Reshaping a minibinder for an ArsR/SmtB transcription factor

The starting design is a helical minibinder of 92 residues. It rests its first two helices, and the loop between them, against a metalloregulator ArsR/SmtB family transcription factor from Actinomycetota. All structures and effects on binding described here are computed predictions, not laboratory measurements.

Target sequence: MPKDLNCCSPLSDQRLSKPNTEQLAVGFAALSDPIRLKVFNIIASSPTEEVCACNLVKPVGRSQPTVSHHLKVLREAGLITSTKRGTWVWYRINTDRLSELRDVLR

Starting binder sequence: MTIAEVIADLKEMMEFELDAMDVAQFANQYADDEDEEVRRFTRDLIRLINEAEERLGEISRRSLLRIIIEVIRRHVDDEDGAAVVAELEALL

In silico complex, binder last:
């Protein structure tokens, strides 16, 4: 006779760590807008690993204020960093932060 | 760019709570624009932001709004300018 299966057994592994869901949610929320994800992807896909703000408006296809807003949201979530070179700002992916989000999903 | 488009974009930037770095970078894109009114406006805006940063360091949102309002008043004497100034003053 096969054993009865009990689908309601509690989890027994006491070594499971509690993720920081609030901090992770900030990161995922920042990526949950289609325009903002496009902005992020353009930066992430750059062959030089950096993108000047002046070069983002045309490929995103939105107004400068809209693009600047999305960059601000991404930066505040820690997903991109910026460097000022003269009057221009350059953006790159924060790879440590991105890895934190990726690790939750795998 | 037209001057009406520039001041509408600045209003939208302040509604998004963008900072002096974002505004200066925006203005710098048009500091050599074909339109003389746009060139004068954006160069004056950059100058006032730079002067405020030199004097104060980091510019507060309130100071940035006052600078933008002042430059609009100097350069845009029509109903569009007055409407944008009123909207920016509501953000103070």

Binder helix 1 gathers around the target's Pro65, and the loop lies against the same target helix at Ser68 and Lys72. Binder helix 2 reaches from the target's Gln64 across to its Thr87 and the strand residues Trp88 and Val89.

1. The binder's Asp9, Glu12, Met13 and Phe16 all touch target Pro65, and Phe16 also meets target His69. Is the binder predicted to be worse after Asp9Val/Glu12Gln/Met13Tyr/Phe16Ile than at the start? Yes, far worse. The candidate has no reliable placement on the target, so its contacts cannot explain the loss. Remaking so much of helix 1 may spoil the fit around the proline.

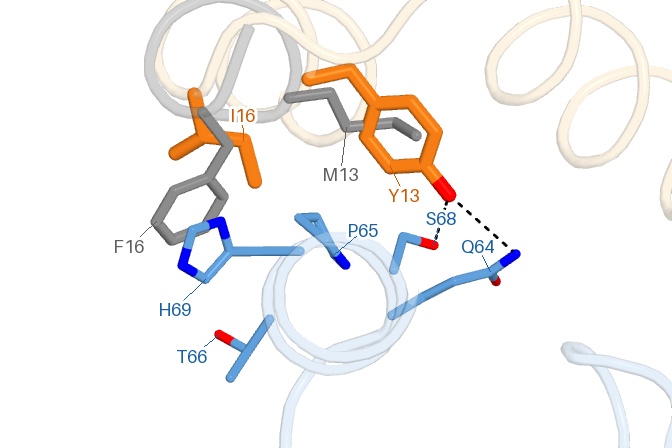
Phe16Ile and Met13Tyr near target Pro65, Ser68 and His69, with old side chains in gray, new ones in orange and target residues in blue. Throughout, dashed lines are the polar contacts of just the one model drawn; the text counts only contacts that most of the models share.

2. Binder Asp9 touches target Pro65, Met21 rests on target Val89, and Asn28 hydrogen-bonds to target Thr87 while lying against Trp88. Binder Gly81 has no lasting contact. In which direction does Asp9Ala/Met21Ile/Asn28Gln/Gly81Arg push binding? Nowhere; predicted binding stays about the same, and the starting design is kept. Ala9 still meets the proline, Ile21 only grazes the valine, and Arg81 stays out of the interface. Gln28 keeps both neighbors without the hydrogen bond, which suggests that this bond is dispensable.

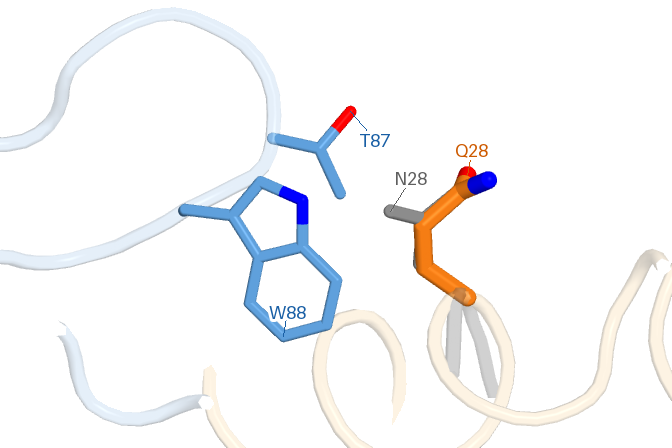
Asn28Gln beside target Thr87 and Trp88.

3. Binder Met13 touches target Pro65, Glu17 makes a backbone hydrogen bond with target Lys72, and Leu18 lies against target Ser68 and Lys72. Binder Gln25 hydrogen-bonds to the backbone of target Val89. Does Met13Tyr/Glu17Pro/Leu18Gln/Gln25Arg improve binding, or is it a liability? It's a predicted liability. The binder shifts, and although Tyr13 reaches target Ser68 and His69, Pro17 and Gln18 only brush the surface. Arg25 sits near target Arg75, and helix 2 loses its hold on target Gln64 and Val89. Charge repulsion and a loosened loop probably outweigh the gains.

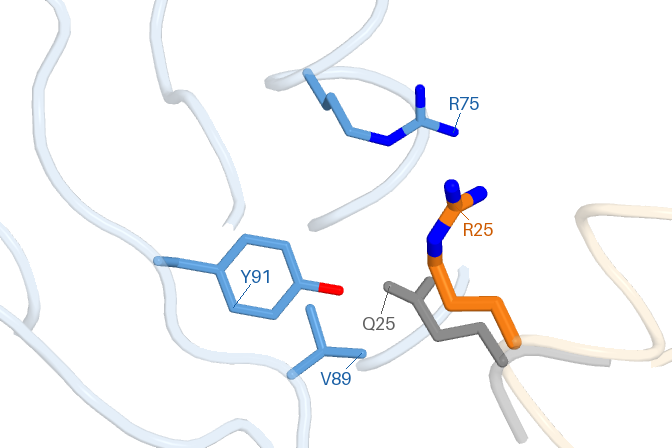
Gln25Arg with target Arg75, Val89 and Tyr91.

4. Binder Met13 and Leu18 lie on the target helix bearing Pro65, Asn28 bonds to target Thr87, and Gln29 skims target Cys54, Gln64 and Trp88. Is the binder worse after Met13Trp/Leu18Tyr/Asn28Tyr/Gln29Met than the best design so far? Yes, it is predicted to bind far worse. No trustworthy bound arrangement emerges. Three new aromatic side chains may be too bulky together, though there are no contacts to confirm this.

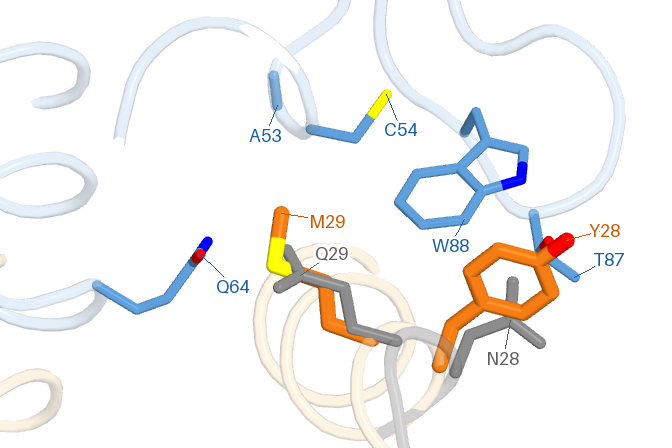
Asn28Tyr and Gln29Met near target Cys54, Gln64, Thr87 and Trp88.

5. Binder Phe16 covers target Pro65 and His69, and Leu18 meets target Ser68 and Lys72. Binder Phe26 leans on target Gln64, which Gln29 only grazes. In which direction does Phe16Met/Leu18Gln/Phe26Leu/Gln29Asn push binding? Downward, in the prediction. Met16 keeps only the histidine, while Leu26 holds its contact. Gln18 bonds to the backbone of target Pro65 and Asn29 to target Gln64, but Gln25 loses its bond to target Val89. The new polar contacts apparently cannot repay that loss and the reduced nonpolar surface.

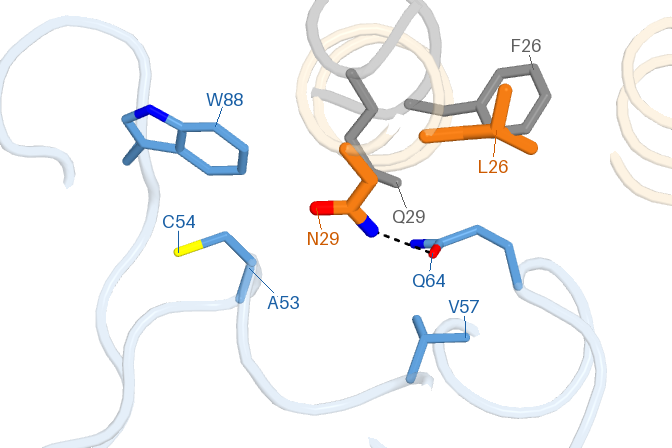
Gln29Asn and Phe26Leu near target Cys54, Gln64 and Trp88.

6. Binder Met13 touches target Pro65, Asp19 brushes target Arg75, Gln25 bonds to target Val89, and Phe26 meets target Gln64. Does Met13Phe/Asp19Glu/Gln25Asp/Phe26Tyr improve binding, or is it a liability? It's a large liability in the model, which cannot place the candidate with confidence. Asp25 is a plausible suspect, being shorter than glutamine and lacking its side-chain hydrogen bond donor, but the swap is not tested alone.

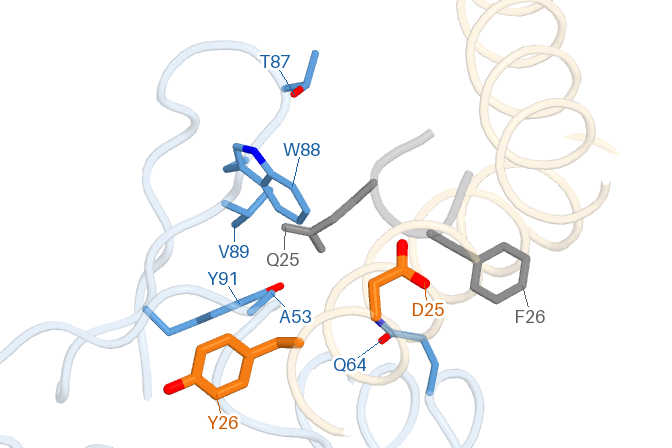
Gln25Asp and Phe26Tyr near target Ala53, Gln64, Trp88 and Val89.

7. Binder Phe16 lies against target Pro65 and His69, while Phe41, in helix 3, makes no regular target contact. Is the binder worse after Phe16Tyr/Phe41Leu than the best design so far? No, it is predicted to bind better, and both swaps are carried forward. Tyr16 keeps the old contacts and adds target Thr66. The wider coverage may explain the gain, although Leu41 could contribute from within the binder.

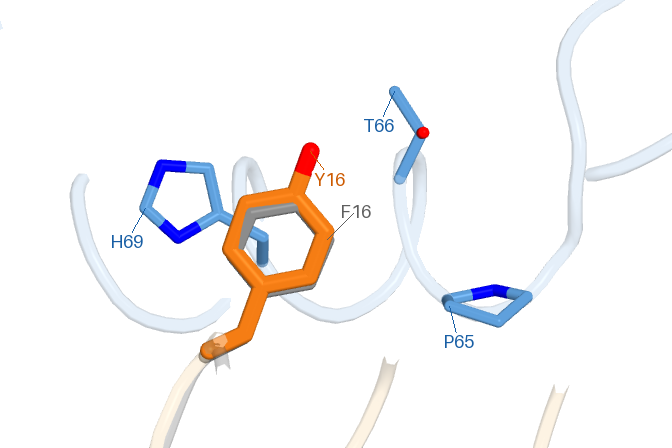
Phe16Tyr beside target Pro65, Thr66 and His69.

8. Binder Glu12 and Met13 touch target Pro65, Phe26 rests on target Gln64, and the loop residue Asp33 has no steady partner on the target. In which direction does Glu12Gln/Met13Phe/Phe26Tyr/Asp33Ser push binding? Upward, as computed, making this the best design so far. Gln12 adds a hydrogen bond to target Ser63, Phe13 spans target Gln64 and Pro65, and Tyr26 keeps its contact. Elsewhere, Tyr16 bonds to target Thr66, Leu18 reaches target Pro65, and Met21 meets target Lys84. A closer fit around the proline seems likely. Three of these swaps appear in candidates 1 or 6, so a losing combination does not condemn each member.

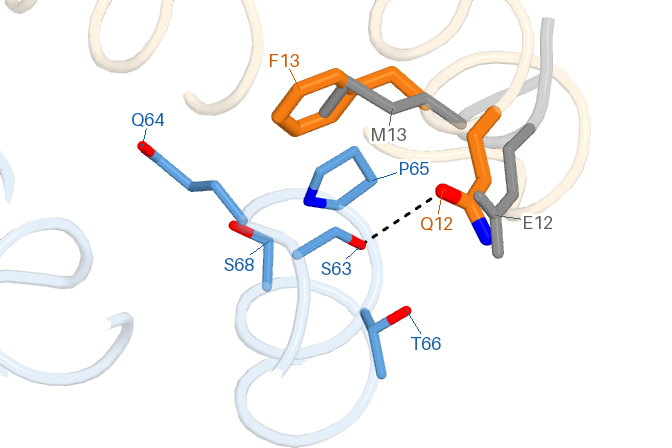
Glu12Gln and Met13Phe near target Ser63, Gln64 and Pro65.

9. Binder Tyr16 covers target Pro65 and His69 and bonds to Thr66, while binder Met21 touches target Lys84 and Val89. Binder Ala20 and Thr42 make no lasting contact. Does Tyr16Leu/Ala20Pro/Met21Glu/Thr42Ser improve binding, or is it a liability? It improves predicted binding, and all four swaps are kept. Leu16 gives up the threonine but holds the proline and histidine, and Pro20 and Ser42 stay off the target. Glu21 retains the valine and forms a salt bridge with target Arg75, as Asp19 now does too. Gln29 gains a hydrogen bond to target Gln64. Charge pairing is a likely source of the gain, perhaps helped by Pro20 steadying the start of helix 2.

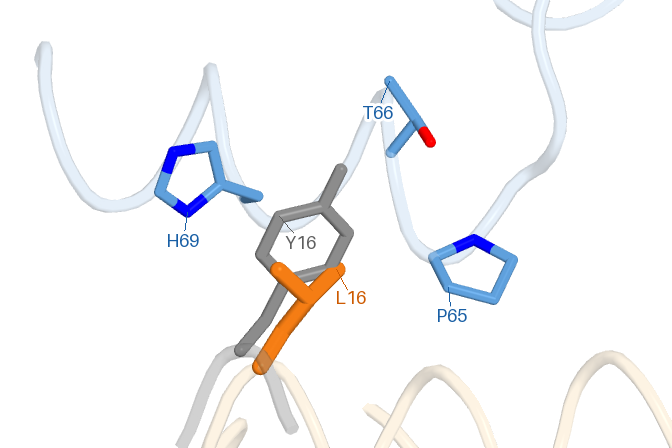
Tyr16Leu beside target Pro65, Thr66 and His69.

10. Binder Asp9 touches target Pro65, Asp19 pairs with target Arg75, and Ala24 grazes target Thr87. Gln25 lies on target Trp88 and Val89, bonding to the latter's backbone. Is the binder worse after Asp9Trp/Asp19Tyr/Ala24Gly/Gln25Met than the best design so far? Yes, far worse by prediction, with no dependable pose. The new side chains can supply neither the salt bridge nor the amide's hydrogen bond, and glycine may weaken helix 2.

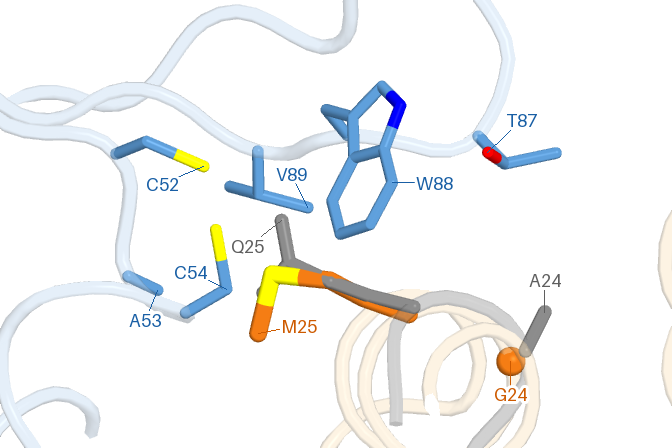
Gln25Met and Ala24Gly near target Ala53, Thr87, Trp88 and Val89.

11. Binder Phe13 spans target Gln64 and Pro65, Asp19 pairs with target Arg75, Asp22 skims target Tyr91, and Gln25 bonds to target Val89. In which direction does Phe13Tyr/Asp19Gln/Asp22Glu/Gln25His push binding? Steeply downward in the model, which leaves the binding position uncertain. Gln19 removes a charge, and histidine may not reproduce glutamine's bonding geometry, but the blame cannot be apportioned.

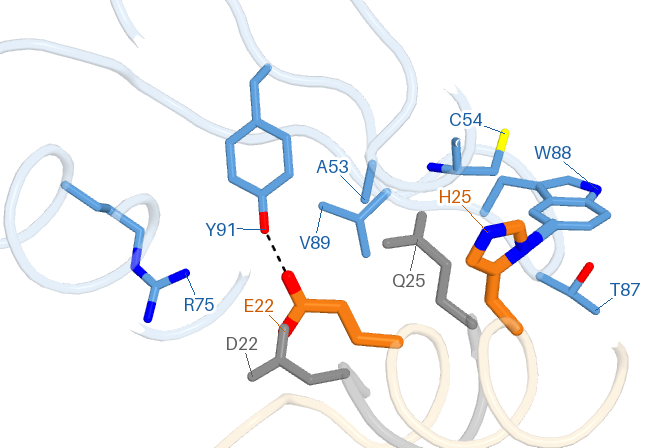
Gln25His and Asp22Glu near target Arg75, Trp88, Val89 and Tyr91.

12. Binder Tyr26 leans on target Gln64, and binder Glu53, in helix 3, just brushes target Lys84. Does Tyr26Thr/Glu53Asp improve binding, or is it a liability? It's predicted to be a severe liability, and no convincing complex forms. Thr26 is the likelier cause, since a small, beta-branched side chain covers less than a ring and suits a helix less well. A role for Asp53 remains possible.

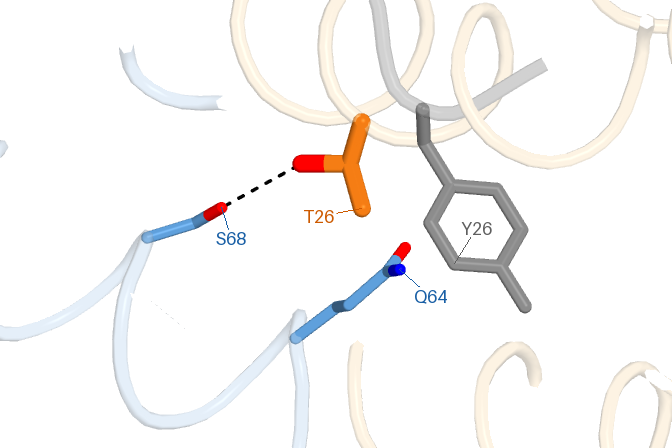
Tyr26Thr beside target Gln64 and Ser68.

13. Binder Phe13 covers target Gln64 and Pro65, and Gln25 holds the target strand at Trp88 and Val89. Is the binder worse after Phe13Leu/Gln25Glu than the best design so far? Yes, it is expected to bind far worse. Leu13 keeps only the proline, and Glu25 trades the backbone bond for one to target Tyr91. The binder shifts, giving Asp22 salt bridges with target Lys72 and Arg75 but costing Leu16, Glu17 and Leu18 contacts along that helix. Glutamate matches glutamine in size but lacks its donor group, which may help explain the slip.

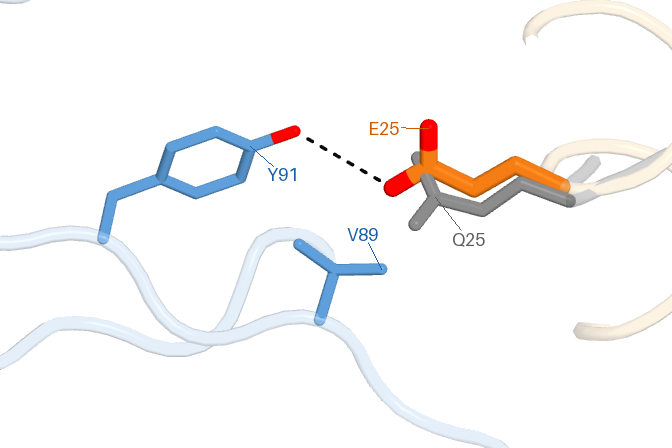
Gln25Glu with target Val89 and Tyr91.

14. Binder Asp9 and Phe13 touch target Pro65, Glu21 pairs with target Arg75, and binder Glu53 grazes target Lys84. In which direction does Asp9Pro/Phe13Leu/Glu21Leu/Glu53Gln push binding? Far downward, by computation, with no reliable pose to inspect. Proline may disrupt helix 1, Leu13 offers less surface than the ring, and Leu21 cannot form the salt bridge.

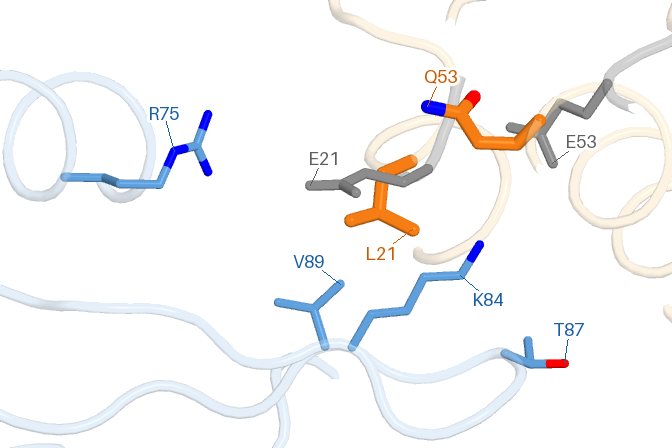
Glu21Leu and Glu53Gln near target Arg75, Lys84 and Val89.

15. Binder Asp9 meets target Pro65, and Gln12 by now bonds to both Ser63 and Thr66 of the target. Gln25 bonds to target Val89, and Asn28 rests on target Thr87 and Trp88. Does Asp9His/Gln12Leu/Gln25Leu/Asn28Gln improve binding, or is it a liability? It's a heavy predicted liability. His9 and Leu12 still touch the proline, Leu25 meets target Lys84 and Val89, and Gln28 keeps only target Thr87. The replaced glutamines' hydrogen bonds vanish, as do the salt bridges to target Arg75. Nonpolar contact seems a poor substitute for these directional bonds.

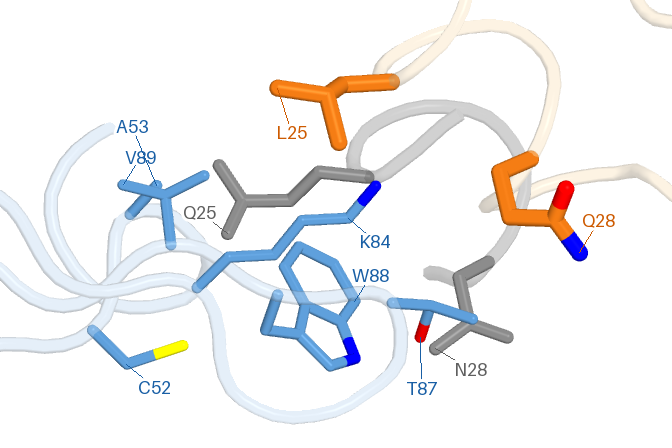
Gln25Leu and Asn28Gln near target Lys84, Thr87, Trp88 and Val89.

16. Binder Asp9 and Gln12 sit against target Pro65, with Gln12 bonding to target Ser63 and Thr66. Tyr26 touches target Gln64, and Asn28 meets target Thr87 and Trp88. Is the binder worse after Asp9Ile/Gln12Trp/Tyr26Asn/Asn28Leu than the best design so far? Yes, modelled binding is far worse, and the placement is unresolved. Losing the amide at 12 and the ring at 26 plausibly loosens both helices' hold on the target.

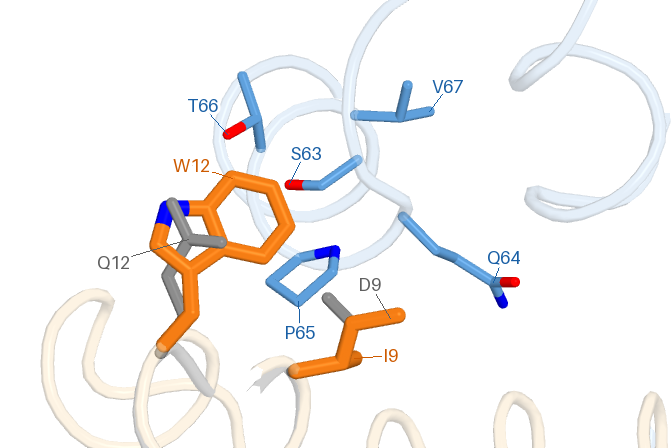
Gln12Trp and Asp9Ile near target Ser63, Pro65 and Thr66.

The best design overall is candidate 9, which builds on candidates 7 and 8 and differs from the start by Glu12Gln/Met13Phe/Phe16Leu/Ala20Pro/Met21Glu/Phe26Tyr/Asp33Ser/Phe41Leu/Thr42Ser. It is predicted to bind far better than the starting design, and its interface is modelled with confidence.

Final binder sequence: MTIAEVIADLKQFMELELDPEDVAQYANQYADSEDEEVRRLSRDLIRLINEAEERLGEISRRSLLRIIIEVIRRHVDDEDGAAVVAELEALL

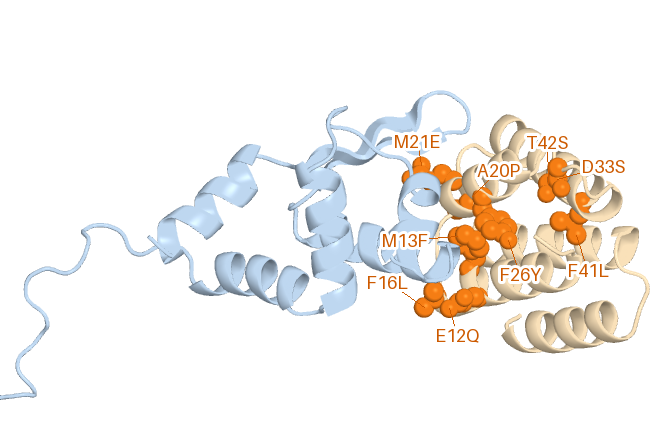
The whole final complex, with the target in pale blue, the binder in pale orange and side chains that differ from the start as orange spheres.

The predictions favor a binder that surrounds target Pro65 with nonpolar side chains: phenylalanine at 13, leucine or tyrosine at 16, and leucine at 18. They also favor an aromatic ring at binder position 26, against target Gln64. Polar anchors border this patch. Gln12 bonds to target Ser63 and Thr66, Glu17 makes a backbone bond with target Lys72, and Gln29 bonds to target Gln64. Acidic residues at 19 and 21 pair with target Arg75, and Gln25 holds the backbone of target Val89.

Above all, the predictions argue against replacing Gln25, since every candidate that does so fares worse, although always with other swaps alongside. With the same caution, they disfavor removing the rings at 13 and 26, neutralizing the acids at 19 and 21, disturbing Leu18, or bringing a positive charge near target Arg75.